# Side-chain changes in a minibinder against a glutaredoxin family protein

Target, a glutaredoxin family protein from a Lentisphaerota bacterium: MTWQDLSRHRLVVYSTTWCPDCHRLKRVFQGRGVAFTEIDIDADAAAAERLQKATGRTAIPFVQIDDAGMIRGWHEGEPGRFSETRFLEEAEALLKGVGKA

Starting minibinder, 93 residues: SKEKKKLLRKVIKDMSKVVNFIRENPLILRKVGKEKVREFLIREFRKIAKKYGISKKDLEELLELIKKEYPSLYDHVKEYLIESGKFYDILSN

Predicted starting complex, target first:
């Protein structure tokens, strides 16, 4: 899966305006020419609850792809770095239905 | 110096634990707001600064080290402390 392939999907980023990990993800999307919509979970408590129920996690950002589900917008590690390869692999797996259980 | 950098890496390890707590718990900290998260970071970083006896000069060297080698920690320090002018508050009582 390429960034061009991903850009054909509807992407929704669950974020906050002050979240540094969210800023990094958005800069990657912008640098790759990937359009996305944002939901600010500070402004939308119901969205924050939906995120927690859907992912089982409290961390942000998460990226919803179409109606297929959500994937994490960062990968753990210290010092953490965003892995574009791992992100695209997870997006492909979600879209192929591996994450639907 | 090499001894100073070893000390600073221990400081970074402890600071990273505090930042990782914020990263894993945004819904809890979201309810209290950005200012309270900043206050929490100052309080916890102040404890770490006292634990290792770091000086203002040490803190300046620390900042340069995290900027170069620890981008996630740096991003959080920048967002909460540097942009608000509060970074050096971690040395105050």
């Amino acid at each position: 899966m390429t960034w061009q392939d991903l850009s054909r999907h509807r992407l929704v980023v669950y974020s906050t305006t002050w979240c540094p990990d969210c800023h990094r993800l958005k800069r990657v999307f912008q640098g790759r020419g990937v359009a996305f919509t944002e939901i600010d979970i500070d402004a939308d408590a119901a969205a924050a609850e939906r995120l927690q129920k859907a992912t089982g996690r409290t961390a942000i950002p998460f990226v919803q792809i179409d109606d297929a589900g959500m994937i994490r917008g960062w990968h753990e590690g210290e010092p953490g770095r965003f892995s574009e390869t791992r992100f695209l692999e997870e997006a492909e797996a979600l879209l192929k239905g591996v994450g639907k259980a | 110096s090499k001894e100073k950098k070893k000390l600073l890496r221990k400081v970074i390890k402890d600071m990273s634990k505090v930042v990782n707590f914020i990263r894993e718990n945004p819904l809890i900290l979201r309810k209290v707001g950005k200012e309270k998260v900043r206050e929490f970071l100052i309080r916890e970083f102040r404890k770490i600064a006292k634990k290792y006896g770091i000086s203002k000069k040490d803190l300046e060297e620390l900042l340069e080290l995290i900027k170069k080698e620890y981008p996630s920690l740096y991003d959080h320090v920048k967002e909460y402390l540097i942009e608000s002018g509060k970074f050096y508050d971690i040395l105050s009582n």

The site on the target included the stretch from Thr16 to Arg27, Ile41 and Asp42, the helix carrying Ala48 and Gln52, a loop from Arg57 to Ile60, and the region from Arg72 to Phe82. All structures and outcomes here came from computation, and none was measured. The starting design, which the model could not place reliably on the target, was the first running best.

Round 1. S16A/R30P, both in the binder's first helix, gave a predicted loss. Neither version docked convincingly, so contacts offered no explanation, although proline tends to disrupt helices.

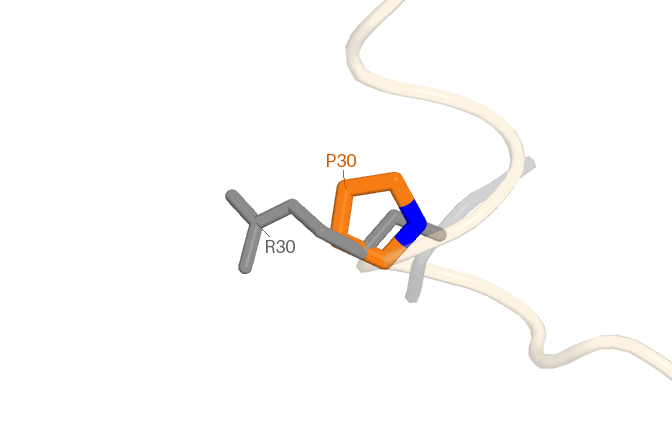
R30P, with the old binder overlaid on the new pose and no target residue close enough to draw; close-ups show old side chains in gray, new ones in orange and target residues in blue. The close-ups each come from a single predicted structure, whose polar contacts are dashed; the text follows the consensus of the predictions, so the two can differ.

Round 2. E69P, in the third helix, was computed to be unfavorable. The binder still had no dependable placement, leaving the cause unclear.

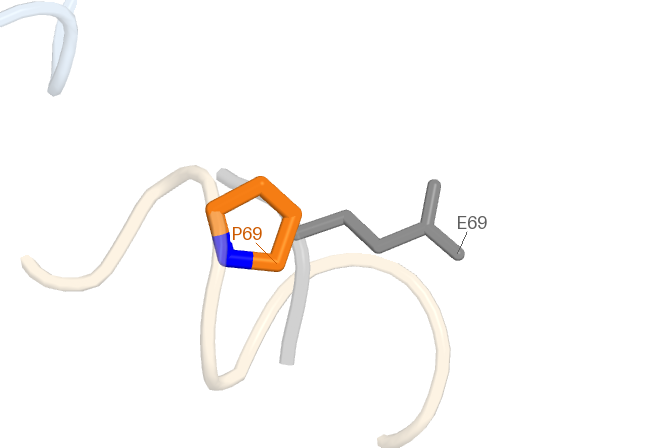
E69P, with the old binder overlaid on the new pose and no target residue near enough to show.

Round 3. P71E/S72T, at the start of the fourth helix, brought a large predicted gain and became the running best. A defined interface appeared: binder Glu71 formed salt bridges with target Arg24 and Arg81, and both new residues made backbone hydrogen bonds to target Gly80. An acid suited this basic patch, and replacing proline freed a backbone NH, but neither change was tested alone.

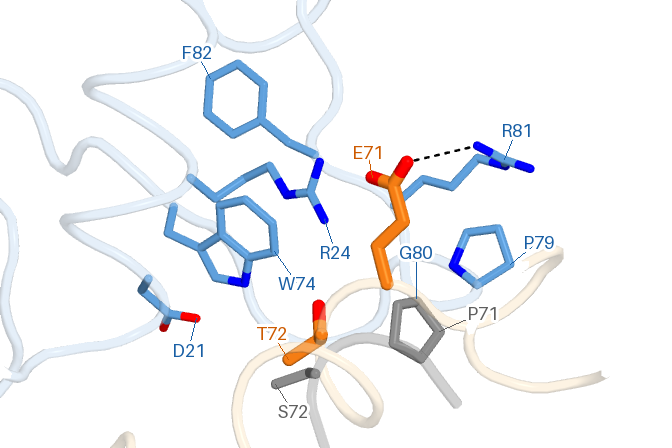
P71E/S72T among target residues including Arg24, Gly80 and Arg81.

Round 4. Y70N/E79I, in the loop before the fourth helix and the helix itself, was predicted to be deleterious. Binder position 70 remained marginal, while Ile79 kept its contact with target Pro20 but traded Trp18 for His23. Binder Glu71 also lost its salt bridge to target Arg24, which may have contributed.

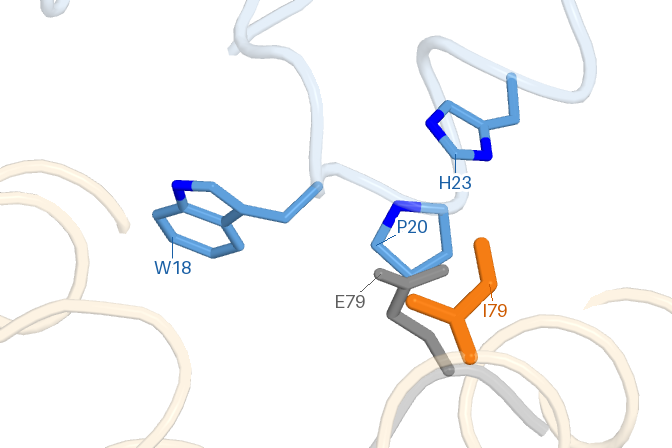
E79I beside target Trp18, Pro20 and His23.

Round 5. H76Y, in the fourth helix, was predicted to be neutral and was not kept. Like histidine, the tyrosine lay against target Pro20, and it added a hydrogen bond to Asp21. However, binder Glu79 and Tyr80 lost contact with target Trp18, possibly offsetting the additions.

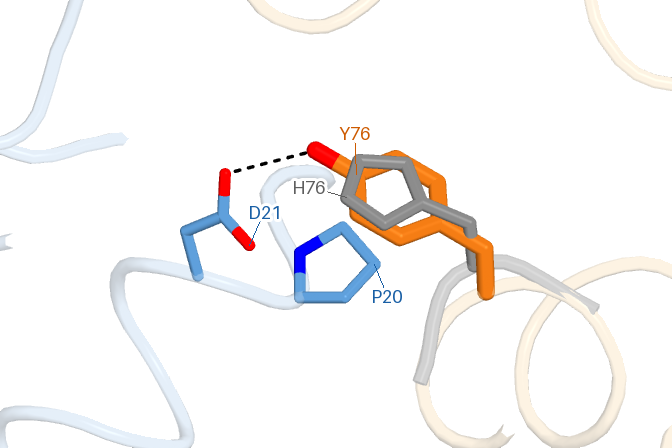
H76Y beside target Pro20 and Asp21.

Round 6. E24R/R30L, in the first helix, yielded what was expected to be a weaker binder. It docked differently. Binder position 24 exchanged a backbone hydrogen bond to target Thr58 for one to Ile60, pairing with Asp21 but approaching the target's like-charged Arg24. Binder Leu30 moved to target Ala48, Glu49 and Gln52, giving up arginine's contact with Trp18 and salt bridge to Asp42.

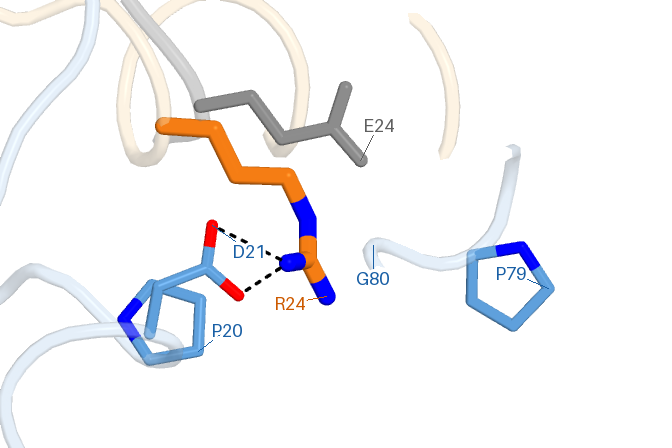
E24R with target Pro20, Asp21, Pro79 and Gly80, the old binder overlaid on the new pose.

Round 7. H76Y/Y80F, in the fourth helix, was computed to be favorable and became the running best. Binder Tyr76 again hydrogen-bonded to target Asp21, while Phe80 retained the contacts with target Trp18 and Pro20, and binder Leu29 also reached Trp18. Since H76Y alone had been neutral, Y80F evidently made the difference, at least alongside Tyr76. A ring without a hydroxyl may have better suited this nonpolar surface.

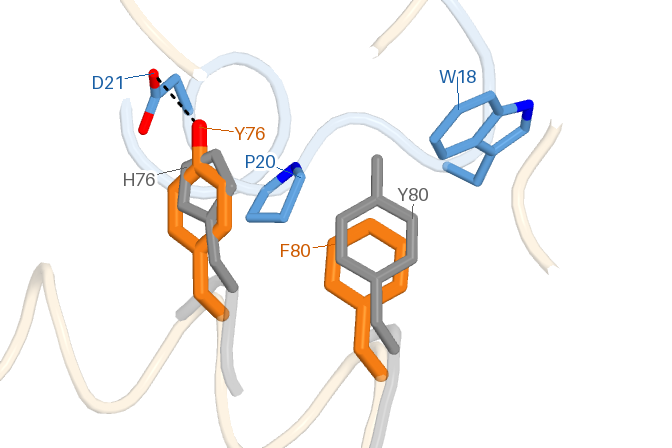
H76Y/Y80F with target Trp18, Pro20 and Asp21.

Round 8. R30F, in the first helix, led to a predicted loss. Arginine had rested against target Ile41, whereas phenylalanine met Ala48. Farther away, binder Glu71 lost its backbone hydrogen bond to target Gly80, suggesting that the ring disturbed the wider fit.

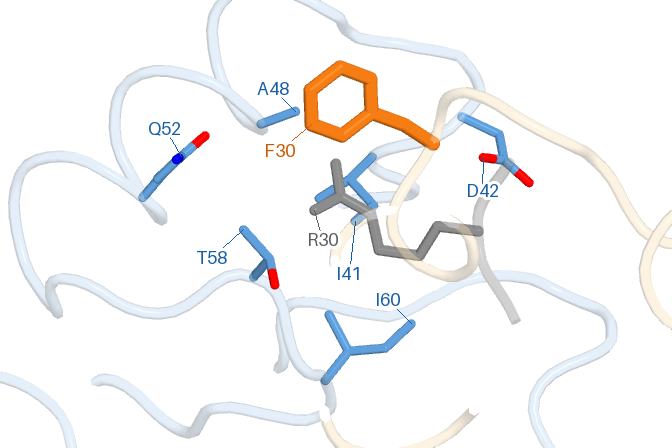
R30F with target residues including Ile41, Asp42 and Ala48.

Round 9. R30N/D75T, in the first and fourth helices, was predicted to be strongly deleterious. The binder could no longer be placed reliably. Its Arg30 had touched target Ile41, and its Asp75 had formed salt bridges with target Arg24 and Arg27. Short, uncharged replacements probably served these roles poorly, though their effects could not be separated.

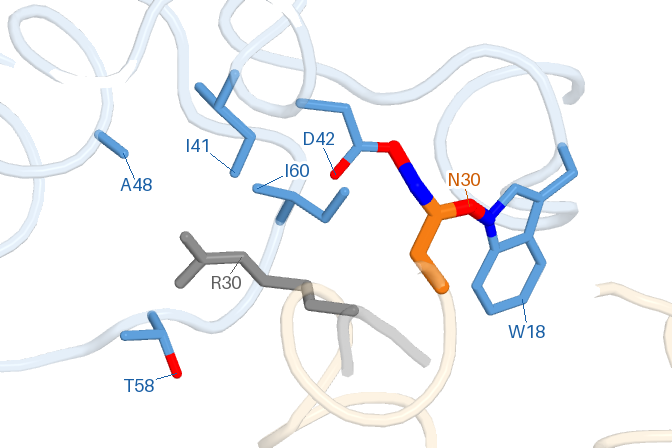
R30N with target residues including Trp18, Ile41 and Asp42.

Round 10. With R23L/R30Y, both in the first helix, the design was expected to be a much weaker binder. Its docking again became uncertain. Binder Arg23 had lain against target Trp74 and paired with Asp21, a charge interaction unavailable to leucine. Replacing binder Arg30, the neighbor of target Ile41, may also have mattered.

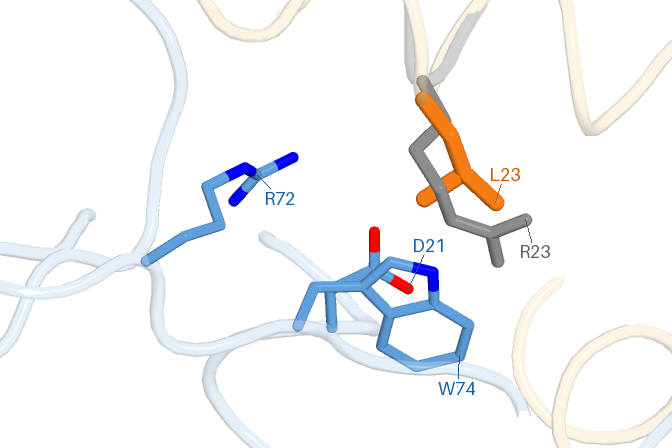
R23L with target Asp21, Arg72 and Trp74, the variant overlaid on the earlier design's pose.

Round 11. F80R, in the fourth helix, caused a large predicted loss. The arginine still reached target Trp18 but not Pro20. The binder shifted, pulling its Arg23 away from target Asp21 and Trp74, and its Arg30 away from Ile41. A flexible, charged side chain seemed a poor substitute for a ring on this hydrophobic patch.

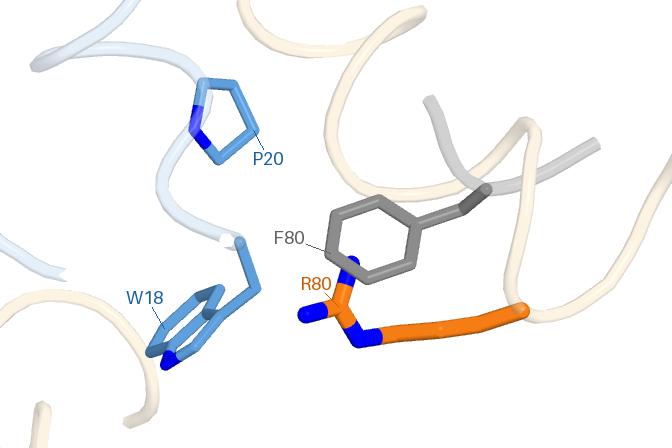
F80R beside target Trp18 and Pro20.

Round 12. E24S/Y76W, in the first and fourth helices, was computed to be unfavorable. Binder Glu24 had only grazed target Arg57, and serine made no lasting contact. Binder Trp76 preserved tyrosine's interactions with target Pro20 and Asp21, while binder Thr72 lost touch with target Trp74. These modest differences did not clearly explain the result.

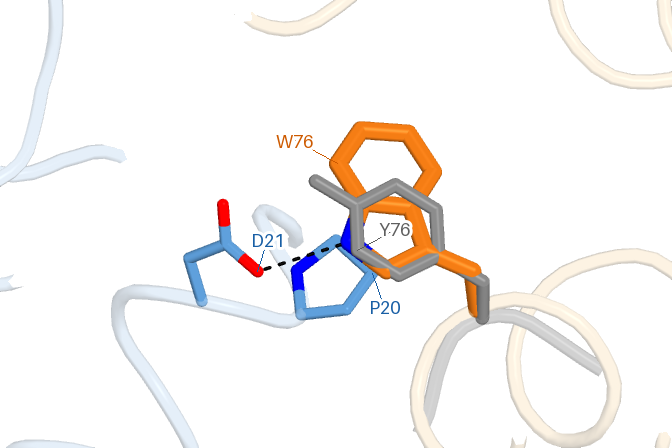
Y76W beside target Pro20 and Asp21.

Round 13. R23H/L29Q, in the first helix, was computed to be highly unfavorable. No trustworthy docking remained. Histidine, shorter and mostly uncharged, was unlikely to sustain binder Arg23's salt bridge to target Asp21, and glutamine put a polar group where leucine had met target Trp18. Either could have been responsible.

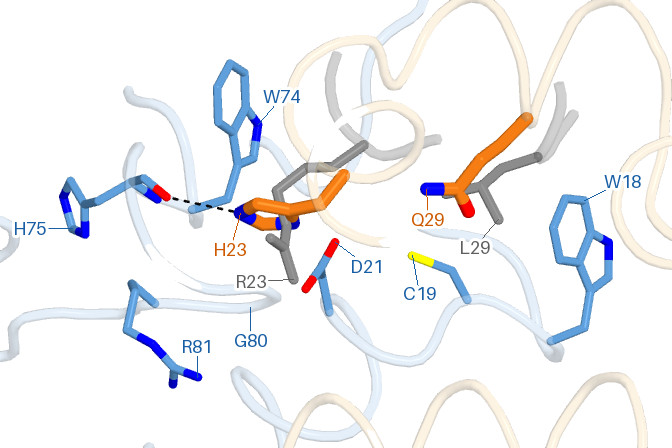
R23H/L29Q with target residues including Trp18, Asp21 and Trp74.

Round 14. L27I/E69K, in the first and third helices, made no appreciable predicted difference and was set aside. Binder Ile27 sat more closely against target Thr58 than leucine had. Binder position 69 only brushed target Pro79, Gly80 and Arg81 with either charge, perhaps explaining why the reversal was tolerated.

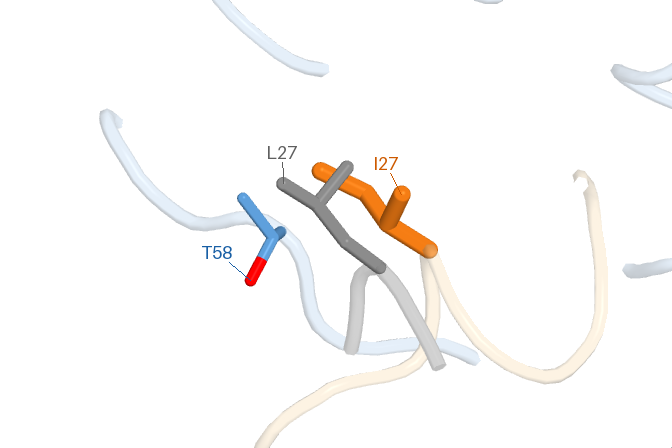
L27I beside target Thr58.

Round 15. D75N, in the fourth helix, was predicted to be deleterious. Asparagine kept the size of aspartate but lost the salt bridges to target Arg24 and Arg27, and binder Glu71 lost its bridge to target Arg81. The negative charge thus appeared to help hold this helix against the arginines.

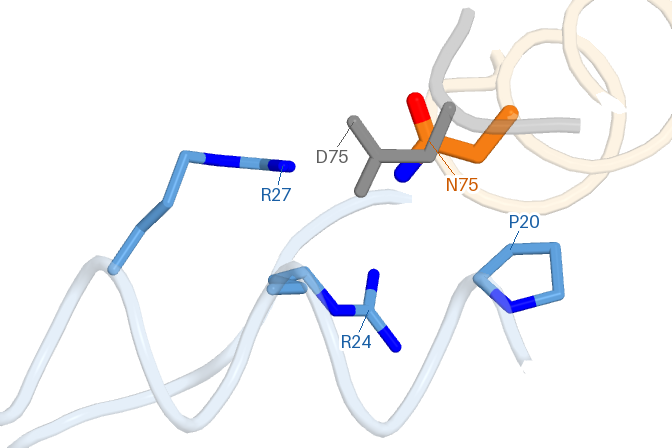
D75N with target Pro20, Arg24 and Arg27.

Round 16. P26M, in the first helix, produced a large predicted gain and became the running best. Proline had touched target Thr58 and Ala59, whereas methionine reached Trp18, Cys19 and Ile60. Binder residues 24, 26 and 27 all gained hydrogen bonds involving the backbone with target Thr58, although binder Leu29 left target Trp18. The longer nonpolar side chain and the restored backbone NH plausibly both helped.

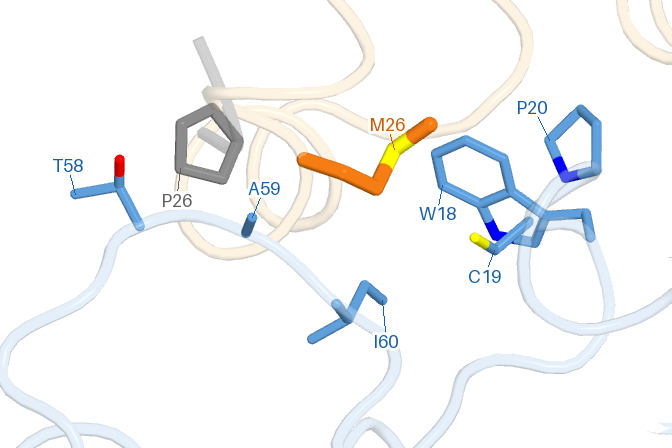
P26M with target residues including Trp18, Cys19, Thr58 and Ile60.

The best design overall carried P26M/P71E/S72T/H76Y/Y80F. It had a confidently modelled interface and was expected to be a much stronger binder than the start.

Final sequence: SKEKKKLLRKVIKDMSKVVNFIRENMLILRKVGKEKVREFLIREFRKIAKKYGISKKDLEELLELIKKEYETLYDYVKEFLIESGKFYDILSN

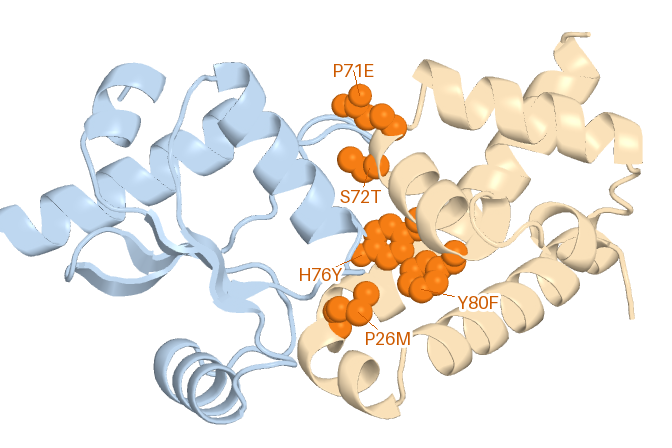
The final complex, with the target in pale blue, the binder in pale orange and side chains that differ from the start as orange spheres.

The predictions favored nonpolar cover for the target's Trp18, Pro20 and Ile60, supplied by binder Met26 and Phe80, with Tyr76 adding a hydrogen bond to target Asp21. They favored acids at binder positions 71 and 75, facing target Arg24, Arg27 and Arg81, and backbone hydrogen bonds from Met26 and Leu27 to target Thr58 and from Glu71 and Thr72 to target Gly80. In the final model, binder Arg23 paired with target Asp21, binder Arg30 with Asp42, and binder Glu24 with Arg57 and Arg72. Every variant replacing one of those three binder residues fared worse, though only R30F was tested singly. The predictions argued against arginine at binder position 80, neutralizing Asp75, and proline at position 26 or, less certainly, 71, where the backbone met the target.